# A minibinder on the helical face of an Oxalobacter TPM domain protein

The surface this binder covers is largely hydrophobic: an N-terminal helix displaying phenylalanine and leucine, the loop that follows it, and a neighbouring helix with another exposed phenylalanine. It belongs to a TPM domain-containing protein from Oxalobacter, and the sequence may represent just one domain.

Target: MNTFQRLFHHLATPSFVARRAFSSATLTEIENIIATGEKMHRAEIRVIIETALSFSEIIKKKLSRTRALELFGLYKIWNTEENTGMLIYINLADRKVEIVTDRGINEKVPPVKWQTICTSMTQQFREKHFHDGIATALKEINGILQTHFPCKNKRTNTLPDSPLIL

Starting binder, 87 residues: SDSEKEKFLKALDKYFDEFKEEASEALKKADEKDAKEAMKKIFLKVKKKVKKLLKDDDEFEELKKEVEEFLDEFEDALDDKGLFAWD

Every structure and binding outcome here comes from prediction, and nothing has been measured.

The binder's helices 1 and 3 enclose the target's L11 and F55. Helix 1 continues toward the target's P14, S15 and F16, helix 3 covers its F4 and F8, and the binder's tail reaches its L92 and R95. Each design adds several binder mutations to the baseline, the best design so far, which is initially the starting sequence.

## The patch around the target's F55 and S56

With D13->N, F16->E, E66->M and E73->I, predicted binding is much weaker, and the binder cannot be placed reliably. In the baseline, binder D13 hydrogen-bonds to the target's S56 side chain and to the backbone of its F55 and S56, while binder F16 lies against target L11 and F55. Asparagine removes a charge well suited to backbone amides, and glutamate brings one into a greasy pocket. Either could be costly.

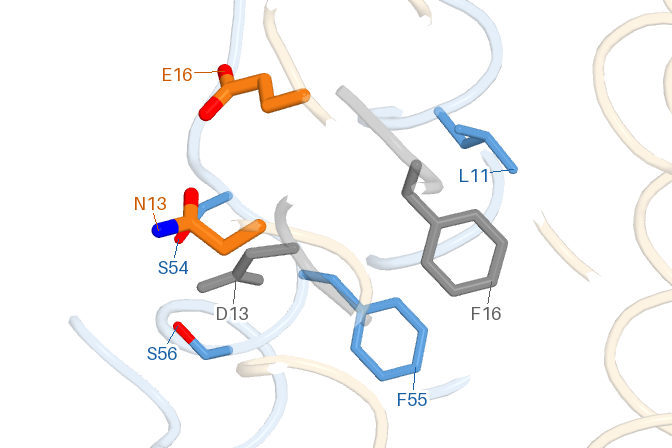
D13->N and F16->E overlaid on the baseline pose near target L11, F55 and S56, with old side chains gray, new ones orange and target residues blue. Each close-up shows one of several predicted models, with close polar atoms joined by dashes; the text follows the consensus of the predictions, so the two can differ.

The combination E6->K, D13->A, E73->F and W86->Q is predicted to be very harmful, leaving no dependable complex. Binder E6 forms a salt bridge with target K60, so lysine there opposes like charges. Alanine cannot make D13's side-chain hydrogen bonds, and glutamine lacks the broad ring that W86 rests on target V17, L92 and R95.

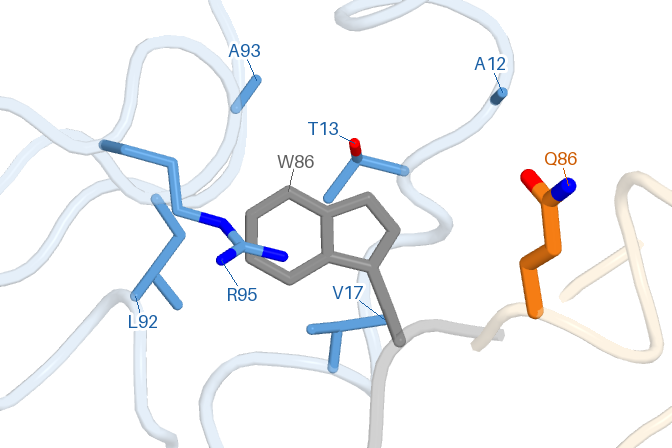
W86->Q overlaid on the baseline pose near target V17, L92 and R95.

For D13->S, A77->E and A85->G, predicted binding is sharply reduced, and the placement is again uncertain. Binder A77 sits against target F8, and A85 has no consistent partner. The recurring loss is D13: serine can hydrogen-bond, but is probably too short to reproduce the aspartate's network.

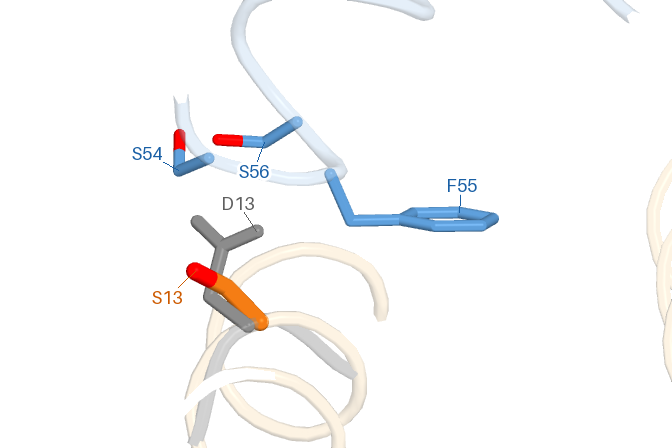
D13->S overlaid on the baseline pose beside target S54, F55 and S56.

## The aromatic cluster around the target's L11

Predicted binding is weaker with F19->L, F70->I, F74->L and D87->L. Binder F70 spans target F4, L7, F8, L11 and F55, whereas isoleucine reaches only L7. Binder L74 keeps target F8 and L11 but loses A12, L19 still meets target L11, and the backbone of L87 finds target R20. The shrunken footprint suggests that this surface needs the reach of a ring as well as hydrophobicity.

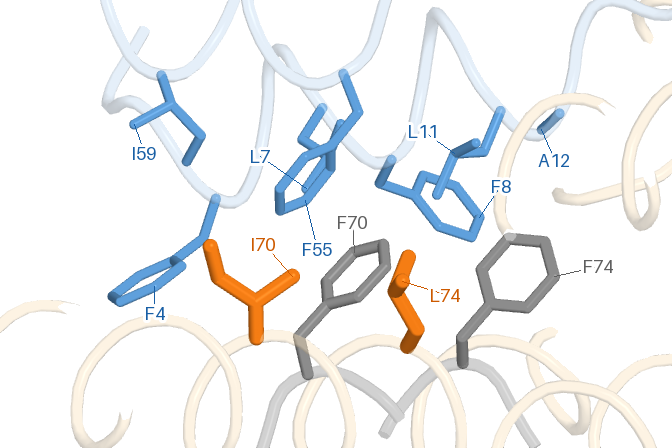
F70->I and F74->L against target F4, L7, F8, L11, A12 and F55.

Together, L12->A, F16->N, K20->I and E69->D greatly reduce predicted binding, and no reliable arrangement emerges. Binder L12 and F16 normally cover target F55, and both become smaller. Binder K20 lays its chain along target L11 and hydrogen-bonds to the backbone of L53, a second job that isoleucine cannot do.

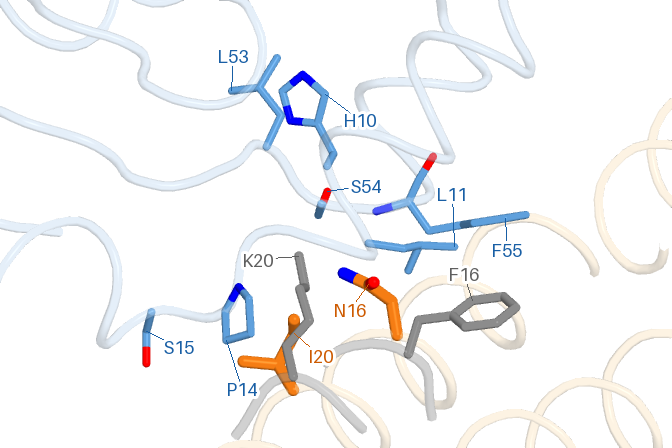
K20->I and F16->N near target H10, L11, L53 and F55.

A design carrying E6->A, L12->A, F19->M and S24->Q has weaker predicted binding. The salt bridge to target K60 disappears, and binder M19 only grazes target L11. Binder A12 still touches target F55. Binder Q24 keeps a hydrogen bond to target S15 and reaches P14, but loses serine's bond to the target's F16 backbone. Several small losses may be adding up.

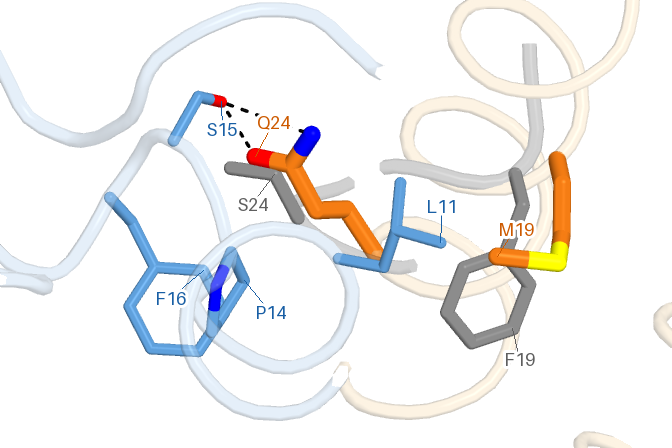
S24->Q and F19->M beside target L11, P14, S15 and F16.

Next come L12->Q, F16->R, F19->E and F70->I, and predicted binding is far weaker, with no trustworthy pose. All these binder positions normally contact target L11 or F55. Polar and charged groups would have to shed water there with little to bond to, which probably compounds the loss of the F70 ring.

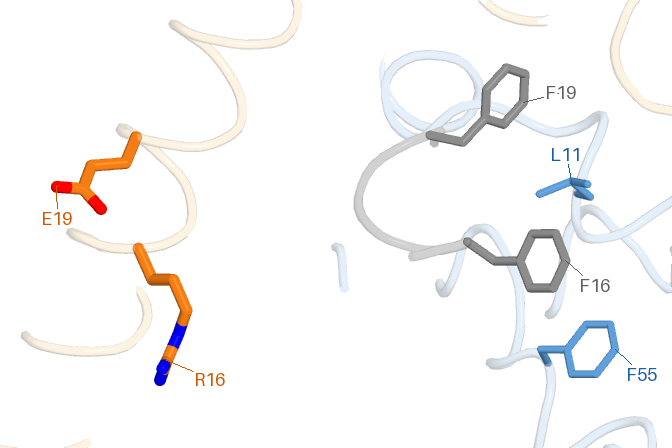
F16->R and F19->E overlaid on the baseline pose near target L11 and F55.

K20->I, S24->T, L83->F and W86->Q are predicted to be severely harmful as a set, and the binder's position is unresolved. They remove the amine that binder K20 offers the target's L53 backbone and the W86 ring in the tail. They also add bulk beside target S15 and A12. The effects cannot be separated.

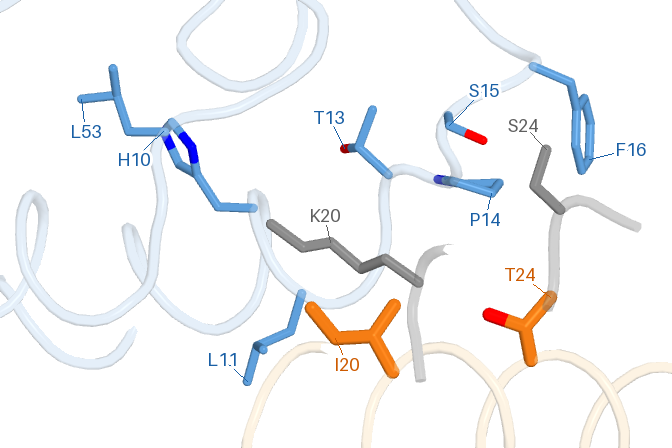
K20->I and S24->T near target L11, S15, F16 and L53.

With K28->R, F70->L, E73->A and F74->Y, predicted binding is reduced. Binder L70 holds target F4 and L7 but gives up F8, L11 and F55, much as isoleucine does. Binder Y74 gains a hydrogen bond to the target's L11 backbone while losing A12, and R28 leaves target F16. Binder A73 still meets target F4. The new bond apparently cannot make up for the thinner packing.

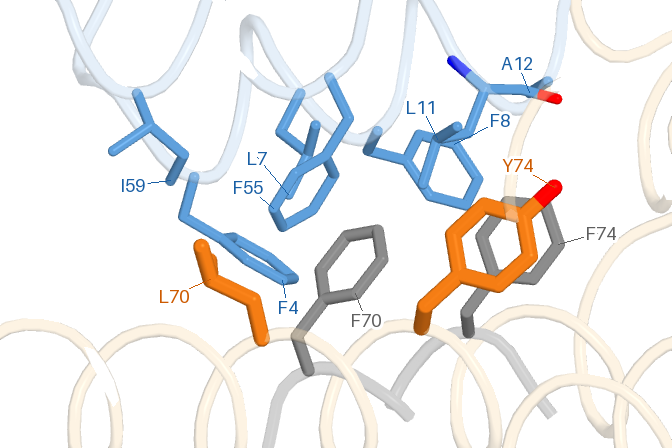
F70->L and F74->Y against target F4, L7, F8, L11 and F55.

Predicted binding is far weaker for E6->N, D13->F and E69->F, with no settled placement. Binder E69 only brushes target F4, and N6 gives up the charge facing target K60. My main suspect is binder position 13, where a bulky ring with no hydrogen-bonding groups replaces the carboxylate serving target F55 and S56.

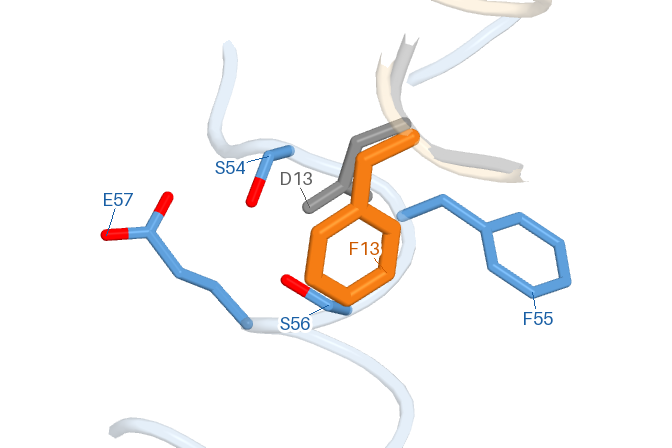
D13->F overlaid on the baseline pose near target S54, F55, S56 and E57.

## The target's P14 loop and the binder's tail

F19->I, K20->N, L27->F and D87->Y make predicted binding much weaker, although a complex is still modelled. Binder I19 scarcely reaches target L11, and N20 trades target L11 and L53 for a bond to the T13 backbone. Binder F27 retains target P14 and F16. Binder Y87 gains target P14, F16, V17 and the A12 backbone, but binder F70 loses target F8. New contacts at the edge seem a poor exchange for central ones.

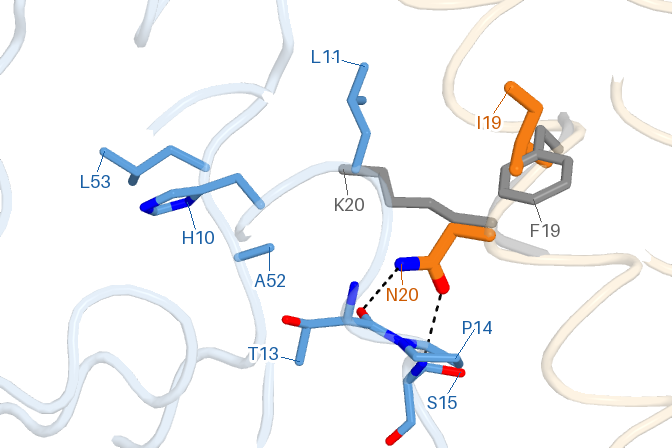
K20->N and F19->I near target L11, T13 and L53.

S24->H, L27->F, F74->Q and L83->Y also reduce predicted binding greatly, this time without a credible pose. Larger side chains may crowd the binder's approach to target A12 through F16. Meanwhile, glutamine replaces the ring that binder F74 holds against target F8, L11 and A12, a likely cost on so nonpolar a patch.

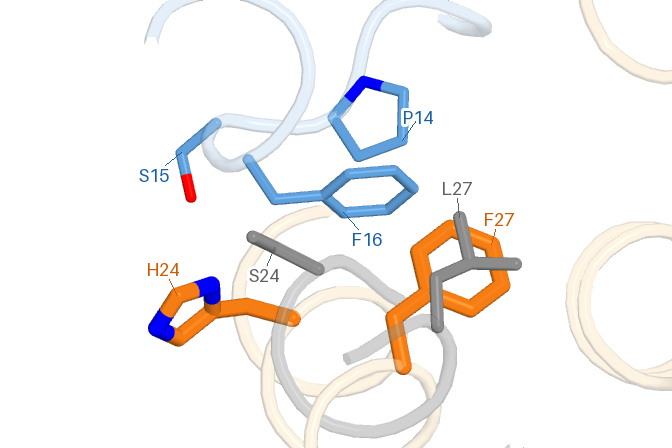
S24->H and L27->F beside target P14, S15 and F16.

The set F19->P, V67->I, E69->D and D87->E is predicted to be highly harmful, and the docking is unreliable. The last three are chemically conservative, although binder V67 does touch target F55. Proline is the likelier problem, since it removes a ring from target L11 and a backbone hydrogen bond from the middle of the binder's helix 1.

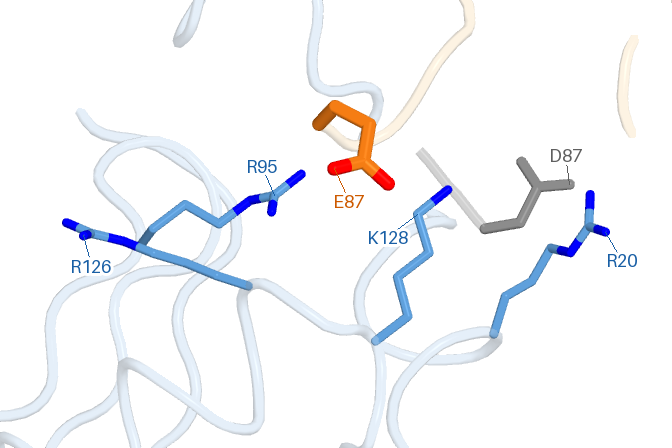
D87->E overlaid on the baseline pose near target R20, R95, R126 and K128.

For F16->L, E66->V, F74->E and W86->M, predicted binding is much weaker, and no pose is well supported. The binder loses aromatic rings at the target's F55, F8 and L92 all at once. Binder E74 would also put a carboxylate against target F8 and L11, so this says little about whether leucine or methionine alone would be tolerated.

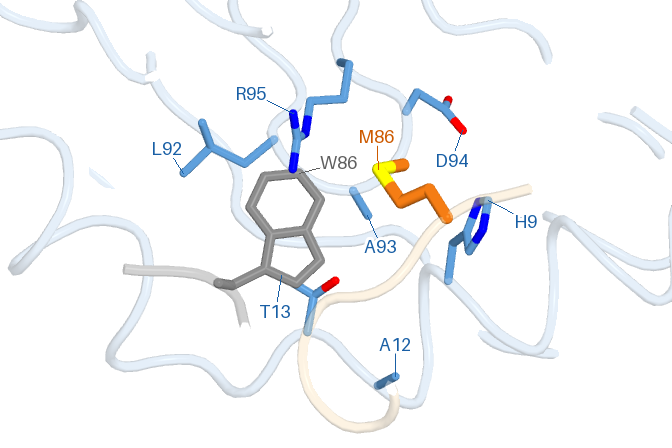
W86->M overlaid on the baseline pose near target A12, L92 and R95.

## Helix 3 and the rim of the interface

With E6->Q, E66->I and E69->P, predicted binding is stronger. Binder Q6 replaces the salt bridge to target K60 with a hydrogen bond. Binder E66 hardly touches target F4, whereas I66 settles against target I59, joined by binder L63. Binder L9 meets target S56, though F70 loses target F55. Swapping acids for nonpolar residues beside a hydrophobic surface plausibly helps, but P69 only skims target F4, and the contacts do not explain its part. This design becomes the baseline.

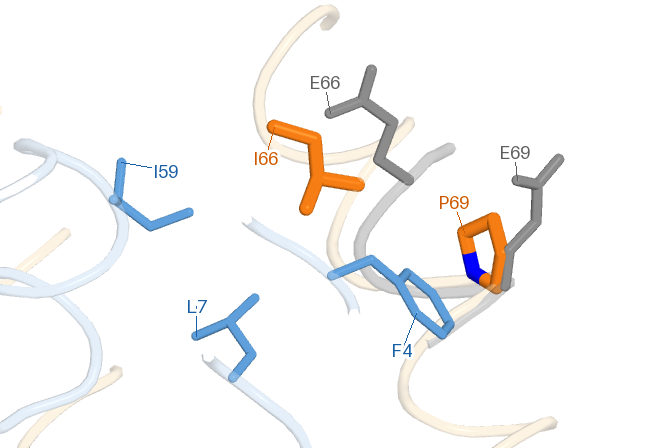
E66->I and E69->P near target F4, L7 and I59.

Adding L63->Q, F70->G, F84->W and A85->V to this baseline is predicted to be very harmful, and the binder has no reliable placement. Glycine removes the whole side chain covering target F4, L7, F8 and L11, and may loosen helix 3. Binder Q63 puts a polar group by target I59, and the tail grows bulkier near target A12 and P14.

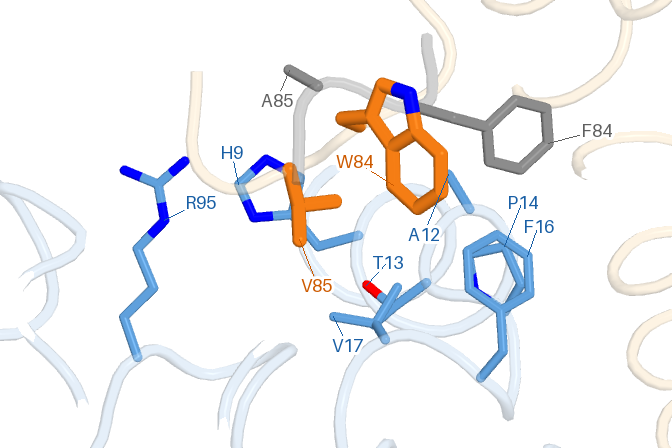
F84->W and A85->V near target A12, P14, V17 and R95.

Predicted binding is greatly reduced by P69->K, E73->N, F74->Y and F84->L. Binder K69 touches target F4 and N73 shifts to F8, but Y74 keeps only target F8, losing L11 and A12. Binder L84 lets go of target A12 and P14, and F19 comes off target L11. As in the earlier Y74 design, coverage of L11 thins, suggesting that the hydroxyl is awkward here.

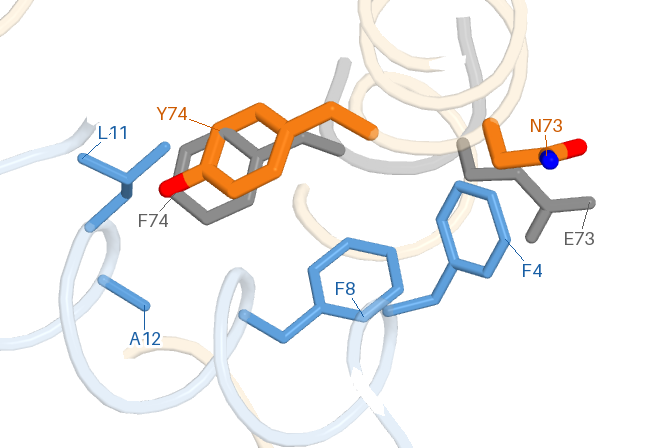
F74->Y and E73->N beside target F4, F8, L11 and A12.

With S24->N, A35->Y, E73->F and A77->E, predicted binding is improved. Binder N24 keeps serine's hydrogen bonds to target S15 and the F16 backbone, adds one to the S15 backbone, and touches P14. Binder F73 covers target F4 and Q5, E77 still lies against target F8, and Y35 just brushes target P14. Binder F70 regains target F55, while the contacts with target I59 disappear. The richer hydrogen bonding and the added ring may both contribute. F73 and E77 each appear earlier alongside a D13 mutation, which strengthens the suspicion that losing D13 hurt those designs. All four mutations are kept.

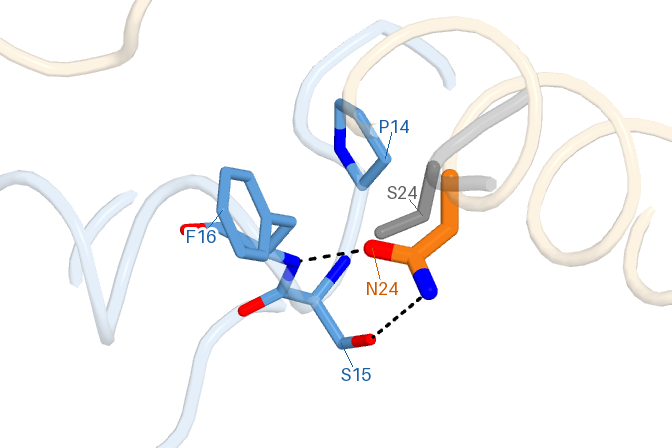
S24->N beside target P14, S15 and F16.

## The interface as a whole

That design is the best overall, with stronger predicted binding than the start and a confidently modelled interface. It carries E6->Q, S24->N, A35->Y, E66->I, E69->P, E73->F and A77->E.

Final binder: SDSEKQKFLKALDKYFDEFKEEANEALKKADEKDYKEAMKKIFLKVKKKVKKLLKDDDEFEELKKIVEPFLDFFEDELDDKGLFAWD

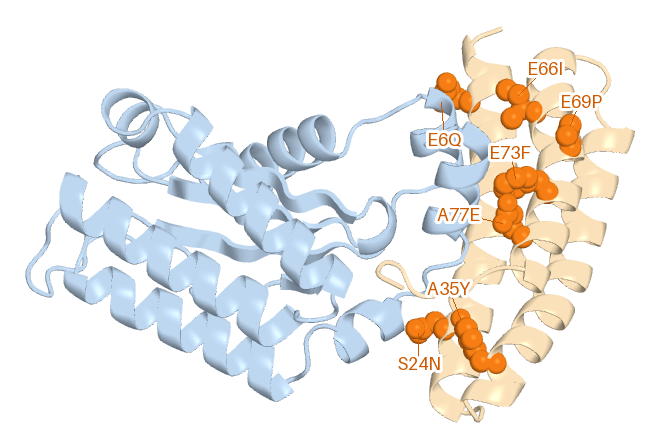
The whole final complex, with the target pale blue, the binder pale orange and side chains that differ from the start as orange spheres.

Because mutations always come in groups, each positional preference is an inference. The predictions favor an aromatic centre, with binder F16, F19, F70 and F74 around target L11 and its neighbours F4, F8 and F55. Beside it, they favor keeping binder D13 for target F55 and S56, and K20 for target L11 and the L53 backbone. Every design that changes any of these has weaker predicted binding. The same holds for binder W86, which ends up against target L92, R95, F125, R126 and F130, while binder D87 pairs with target K128.

The rim allows more freedom. There the predictions favor a compact hydrogen-bonding side chain such as asparagine at binder position 24, a polar partner for target K60 at position 6, and more nonpolar character at positions 66, 69 and 73. They disfavor smaller or charged replacements for the central rings, tyrosine at binder position 74, and rim contacts gained at the expense of covering the target's L11.